Interviewer: The target is the PTS transporter subunit EIIB from Fusobacterium.

Target sequence: MKFFKNLFSKLNTEKNLDLDTVGDDMLLVIAKEYIEALGGKENIKNIYSCSTRLRVCLKENKIEKDKLIEKGAKKIIDLDDFNYQIVIGEKAIKLEENINRYLR

Starting binder: NEEEEEEELEKELIKAYKKLKKLEEKELEKEFKKVVKVLDKYSDKQLSRAFERIRKKDPKLYFEVFIYLLDLFFKFFQ

Predicted complex (target, then binder):
Amino acid sequence: MKFFKNLFSKLNTEKNLDLDTVGDDMLLVIAKEYIEALGGKENIKNIYSCSTRLRVCLKENKIEKDKLIEKGAKKIIDLDDFNYQIVIGEKAIKLEENINRYLR
Amino acid sequence: NEEEEEEELEKELIKAYKKLKKLEEKELEKEFKKVVKVLDKYSDKQLSRAFERIRKKDPKLYFEVFIYLLDLFFKFFQ
């Protein structure tokens, strides 16, 4: 489907992705990329947002931090081997909503 | 006119979702590729607007339709 190909092409060619400027369709694609960078659906114990951050608990320590940064995360905070905070900015709540709808 | 085409595309997206969701794995790839051929006749702008029409009416259905089609795209087109 060329629509999805074009969304992924746009996402992959932007060097400094700014989540504040992306549309709703792109933010759904980014949510899928975040799930993969967190080790997949089965690896996410829970994820929720707190204002500007995602708080995530993983089953296994399979986090691809560089990919999260490439897809608009500002910073990754290690709480321990399985617990992380991902600094997003104002889109954190909508990104969390997208991720959790996908996990269901 | 453009508005009528976008309304028809909105209905086609929902119809495709409902049809594909009922299919067994053996038929799913074949039928999804047929849906893709139809949807590829439309511009990215038309598709974006059709998804937006679903989202404004039913945000939950929008997520279900979009995520399901995106998952099939990953599954069959890598």

Designer: Every structure and outcome here comes from computational prediction, with no binding measured.

Interviewer: The first round is Tyr62His, in the binder's fourth helix. Is it likely to hurt the interaction?

Designer: No, predicted binding stays about the same. Tyr62 hydrogen-bonds to the target's Asp25 and rests against its Leu28, while the shorter histidine only grazes them. The binder's Phe63 gains contact with target Tyr102, which may compensate. Tyrosine stays.

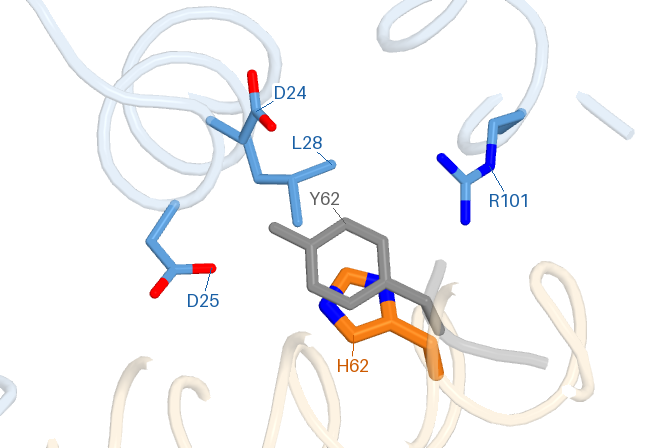
Tyr62His near target Asp24, Asp25, Leu28 and Arg101, with the old side chain gray, the new one orange and target residues blue. These views use one predicted model apiece and draw its polar contacts as dashes; the text goes by what most predictions agree on, which may be fewer bonds.

Interviewer: Does binding get worse or better with Lys60Glu?

Designer: Much better, by prediction. Lys60, in the same helix, hardly reaches the target's Arg101, and both are positive. Glutamate forms a salt bridge with that arginine, so attraction probably replaces repulsion. This becomes the running best.

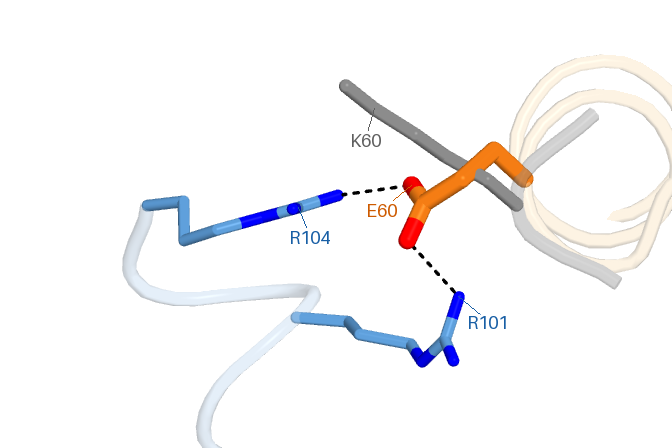
Lys60Glu with target Arg101 and Arg104.

Interviewer: Is Asp40Ser expected to keep, gain or lose binding?

Designer: It is expected to lose a great deal. Asp40, in the second helix, lies against the target's Lys2, hydrogen-bonding through its own backbone and to the lysine's backbone. With serine, the complex can't be placed reliably. That suggests aspartate anchors the start of the target chain, and it stays.

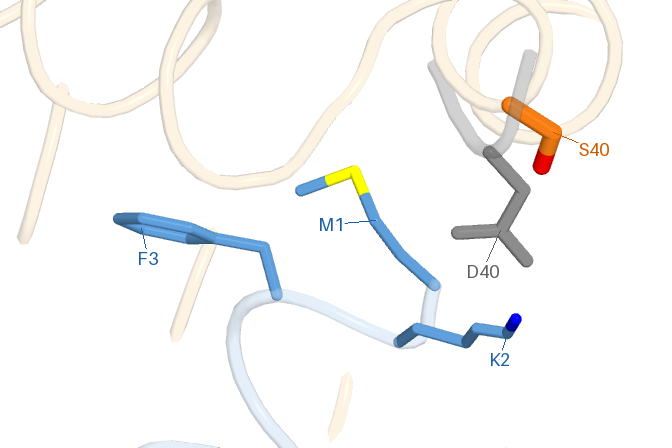
Asp40Ser with target Met1, Lys2 and Phe3.

Interviewer: How does Phe73Leu compare with the running best?

Designer: It is predicted to bind more weakly. Phe73, late in the fourth helix, covers the target's Met1, Phe4 and Lys5. Leucine loses Lys5, probably because it offers less surface than a ring. The change is dropped.

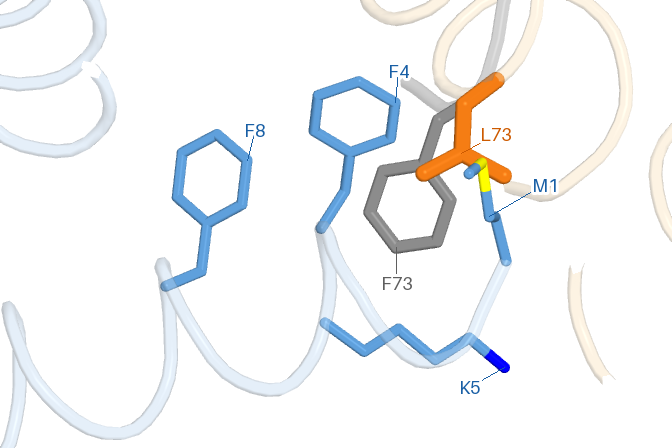
Phe73Leu with target Met1, Phe4, Lys5 and Phe8.

Interviewer: Are Glu64Asp and Phe73Tyr together likely to hurt?

Designer: No, they are predicted to help. Tyrosine keeps the ring against target Met1, Phe4 and Lys5 and adds a hydroxyl. Neither acid at binder position 64 makes a lasting contact here. Elsewhere, the binder's Ile67 gains target Arg101, and its Leu47 loses Met1. These contacts don't single out either change, and both enter the running best.

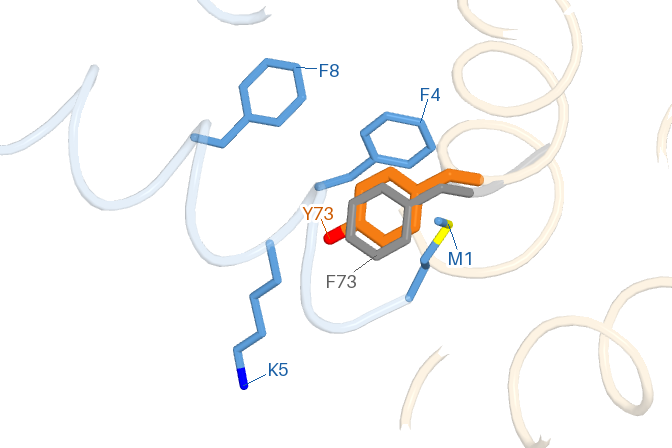
Phe73Tyr with target Met1, Phe4, Lys5 and Phe8.

Interviewer: Worse or better with Leu70Glu?

Designer: Better, the prediction says. Leu70, in the fourth helix, touches the target's Phe4, Phe8 and Lys32. Glutamate gives up Lys32 but still lies against both phenylalanines, and it reaches and hydrogen-bonds to target Tyr102. Its carbon stem seems to serve the greasy patch while its tip finds a polar partner. It joins the running best.

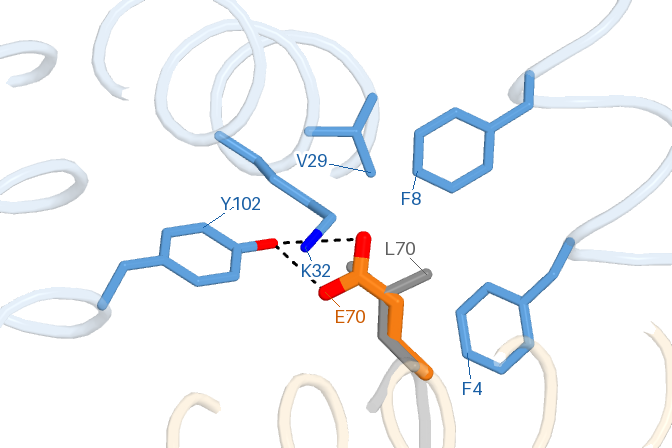
Leu70Glu with target Phe4, Phe8, Val29, Lys32 and Tyr102.

Interviewer: On this running best, does Tyr62His keep, gain or lose binding?

Designer: It is expected to lose binding. Histidine leaves the target's Asp25 and Leu28 and hydrogen-bonds to its Arg101. The binder's Glu60 loses its salt bridge to Arg101, its Arg55 loses one to target Asp24, and its Glu52 comes near that like-charged aspartate. The same change was neutral earlier, so the cost seems to depend on the surrounding charge network. Tyr62 stays.

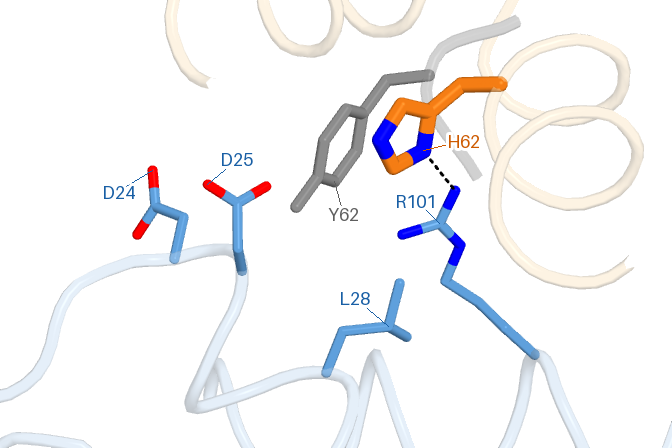
Tyr62His with target Asp24, Asp25, Leu28 and Arg101.

Interviewer: How does Phe66Trp bind compared with the running best?

Designer: About equally, as modelled. Phe66, midway along the fourth helix, nestles among the target's Phe3, Phe4, Asp25, Leu28 and Val29. Tryptophan also reaches Leu7, but the binder's Tyr62 loses its hydrogen bond to Asp25 and its Ile67 leaves Leu28. Gains and losses may cancel, and phenylalanine remains.

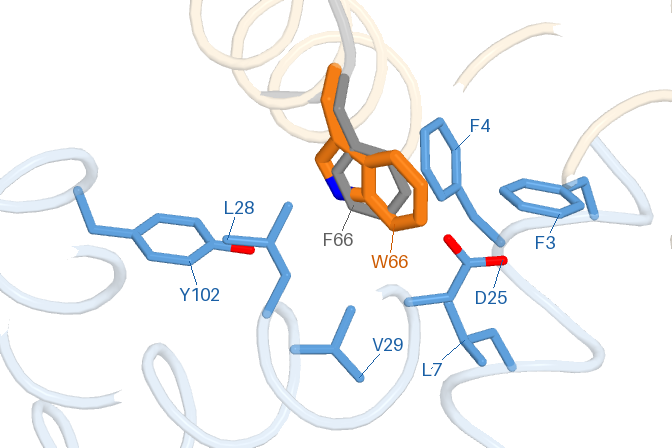
Phe66Trp with target Phe3, Phe4, Leu7, Asp25, Leu28 and Val29.

Interviewer: Is Asp44Asn with Phe63His likely to hurt?

Designer: Yes, the prediction is weaker binding. In the third helix, Asp44 hydrogen-bonds to the target's Asn6, whereas asparagine bonds to the backbone of its Phe3. At position 63, histidine keeps target Leu28 and Arg101 but trades contact with Glu97 for a hydrogen bond to Asn98. The binder's Glu60 also loses a salt bridge to target Arg104. Either change could be responsible, and neither is kept.

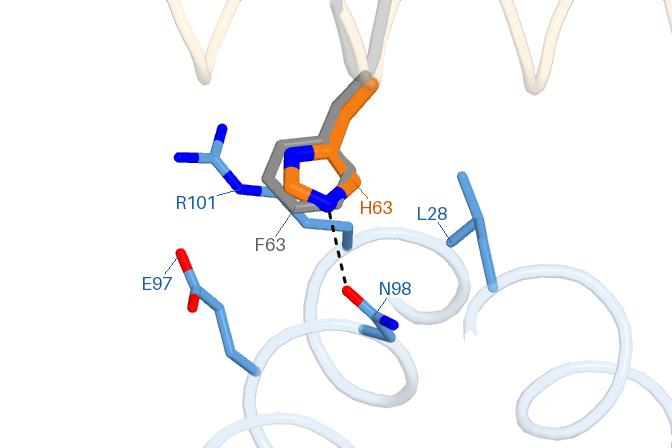
Phe63His with target Leu28, Glu97, Asn98 and Arg101.

Interviewer: Does Phe77Tyr make binding worse or better?

Designer: Most likely neither. At the binder's far end, both rings merely brush the target's Met1, so the hydroxyl appears to have little to do. Phe77 stays.

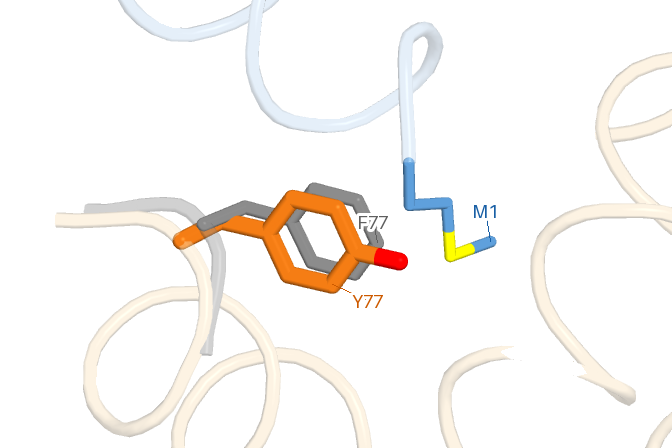
Phe77Tyr with target Met1.

Interviewer: Should Glu70Ala keep, gain or lose binding?

Designer: A large loss is predicted. Alanine retains only the target's Phe4, giving up Phe8 and Tyr102 along with the hydrogen bond. The binder's Asp71 gains a salt bridge to target Lys32, apparently too little to make up for the missing reach. Glutamate stays.

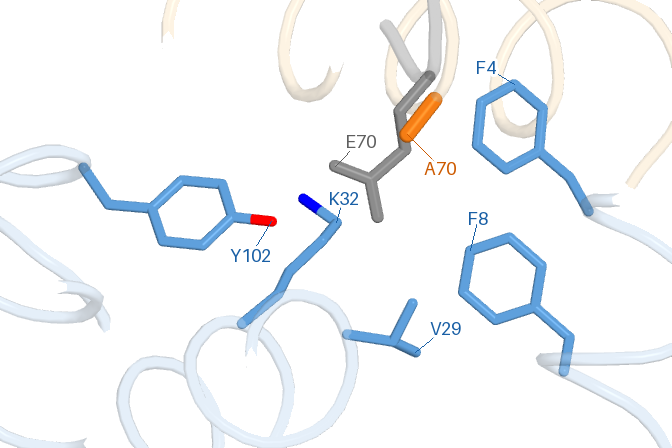
Glu70Ala with target Phe4, Phe8, Val29, Lys32 and Tyr102.

Interviewer: How does Tyr42Phe compare with the running best?

Designer: Its predicted binding is much the same. This loop residue hydrogen-bonds to the target's Lys2 through its own backbone, which phenylalanine does equally well. The change isn't adopted.

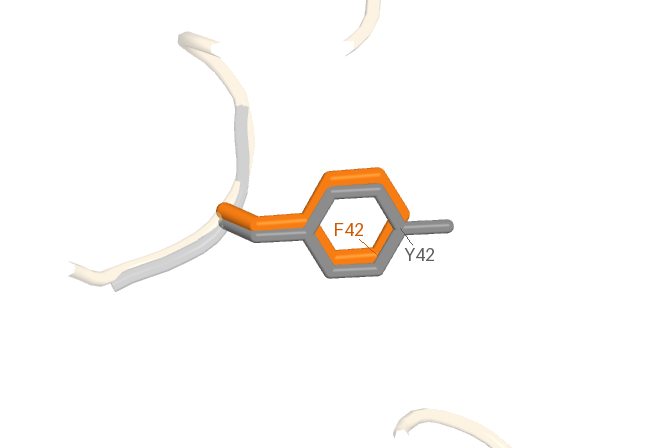
Tyr42Phe, with no target residue near enough to be drawn.

Interviewer: Is Phe77Ile likely to hurt?

Designer: No, the interaction probably stays the same. Isoleucine, like the ring it replaces, only skims the target's Met1, so this edge position doesn't seem to need an aromatic. The running best is unchanged.

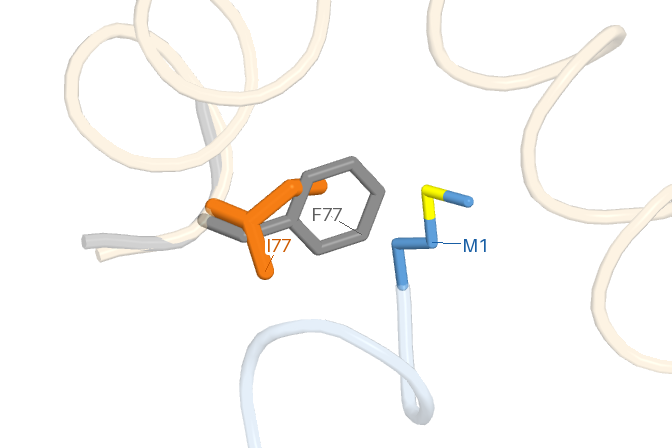
Phe77Ile with target Met1.

Interviewer: Worse or better with Leu69Ile?

Designer: Neither, by prediction. Leu69, in the fourth helix, leans on the target's Phe4. Isoleucine does too and also touches Met1, but the two similarly sized hydrophobic side chains look interchangeable. Leucine remains.

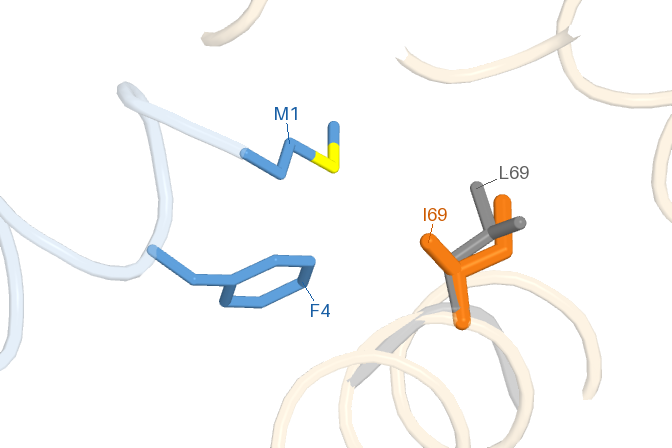
Leu69Ile with target Met1 and Phe4.

Interviewer: Is Glu70Ser expected to keep, gain or lose binding?

Designer: It is expected to lose heavily. Like alanine, serine touches only the target's Phe4, and the binder's Asp71 again pairs with target Lys32, which the binder's Phe74 now leaves. Serine can hydrogen-bond but seems too short to reach target Tyr102 or Phe8. Since leucine served tolerably, length probably matters more than polarity alone. Glu70 stays.

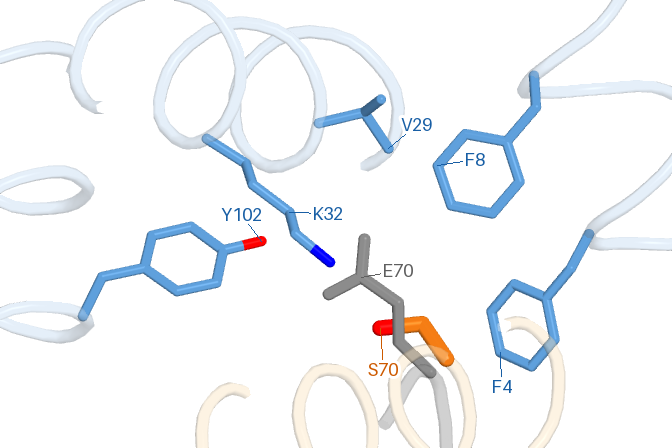
Glu70Ser with target Phe4, Phe8, Val29, Lys32 and Tyr102.

Interviewer: How does Leu39Ile with Glu70Arg compare with the running best?

Designer: It is predicted to bind far more weakly, with no trustworthy arrangement of the complex. Leu39, in the second helix, had rested on the target's Met1. Arginine at 70 would bring bulk and positive charge near target Lys32, which is a plausible cause, but isoleucine may contribute too. Both are dropped.

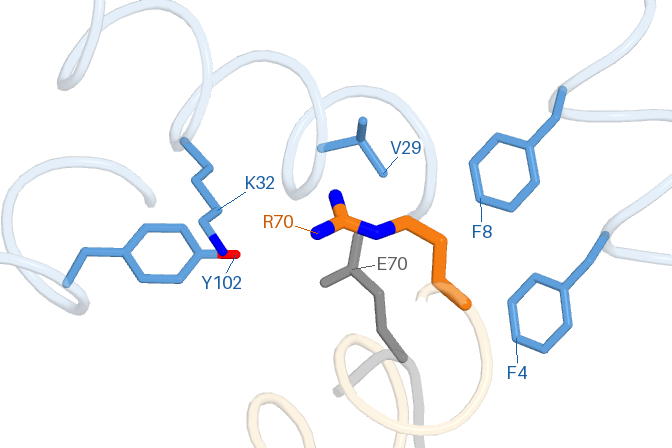
Glu70Arg with target Phe4, Phe8, Val29, Lys32 and Tyr102.

Interviewer: Are Tyr42Asn and Leu47Val likely to hurt?

Designer: No, predicted binding is about level. Asparagine keeps the loop's backbone hydrogen bond to the target's Lys2, and valine, in the third helix, still touches its Phe3. The binder's Ile67 slips off target Leu28 without evident cost. Neither change is carried forward.

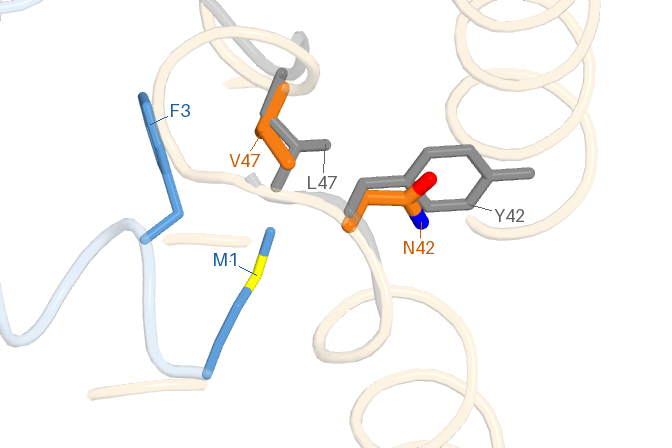
Leu47Val and Tyr42Asn with target Met1 and Phe3.

Interviewer: Does binding get worse or better with Asp40Glu and Phe74Leu?

Designer: Worse, most likely. The longer glutamate loses aspartate's hydrogen bonds with the target's Lys2 and just grazes its Met1, while the binder's Asp44 loses its snug contact with target Asn6. Leucine at 74, in the fourth helix, keeps the ring's partners, target Phe8 and Lys32. Given the serine result, position 40 is the likelier cause, though the pairing leaves that open. Neither is kept.

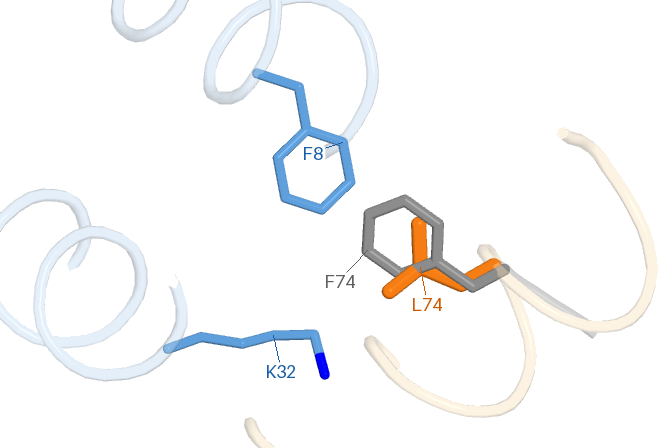
Phe74Leu with target Phe8 and Lys32.

Interviewer: Which design is best overall?

Designer: The one carrying Lys60Glu, Glu64Asp, Leu70Glu and Phe73Tyr. It is predicted to bind far better than the start, with a confidently modelled interface.

Final binder: NEEEEEEELEKELIKAYKKLKKLEEKELEKEFKKVVKVLDKYSDKQLSRAFERIRKKDPELYFDVFIYLEDLYFKFFQ

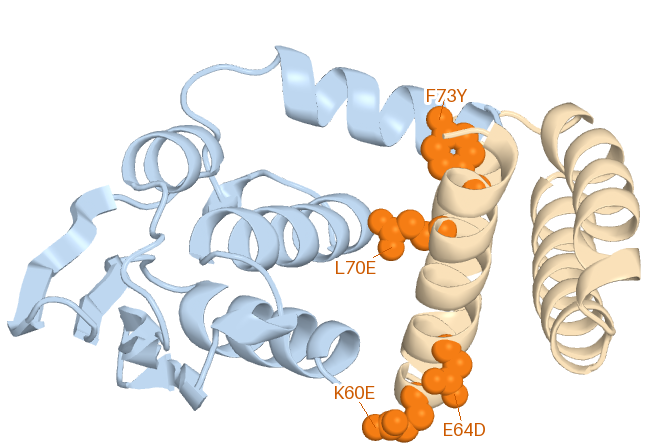
The whole final complex, with the target pale blue, the binder pale orange and side chains that differ from the start as orange spheres.

Interviewer: What does this target want from a binder?

Designer: The predictions favor hydrophobic cover for the target's Met1, Phe3, Phe4, Phe8 and Leu28, much of it from the binder's fourth helix. That means a large ring at binder position 66 and an aromatic rather than leucine at 73. Position 70 does best with glutamate, long enough to lie against target Phe4 and Phe8 and hydrogen-bond to Tyr102.

Around that core, they favor matched charges and hydrogen bonds. The binder's Glu60 pairs with target Arg101 and Arg104, and in the final model its Asp64 also pairs with Arg101. Binder Arg55 meets target Asp24 and Asp25, Tyr62 bonds to Asp25, and Asp40 holds target Lys2.

They disfavor short side chains at binder position 70, lysine at 60, replacing Asp40, and histidine at 62 in the improved design. Arginine at 70, asparagine at 44 and histidine at 63 are suspect, though each appears only alongside another change. Positions 42 and 77 look permissive, and 47 and 69 accept similar hydrophobic residues without predicted gain.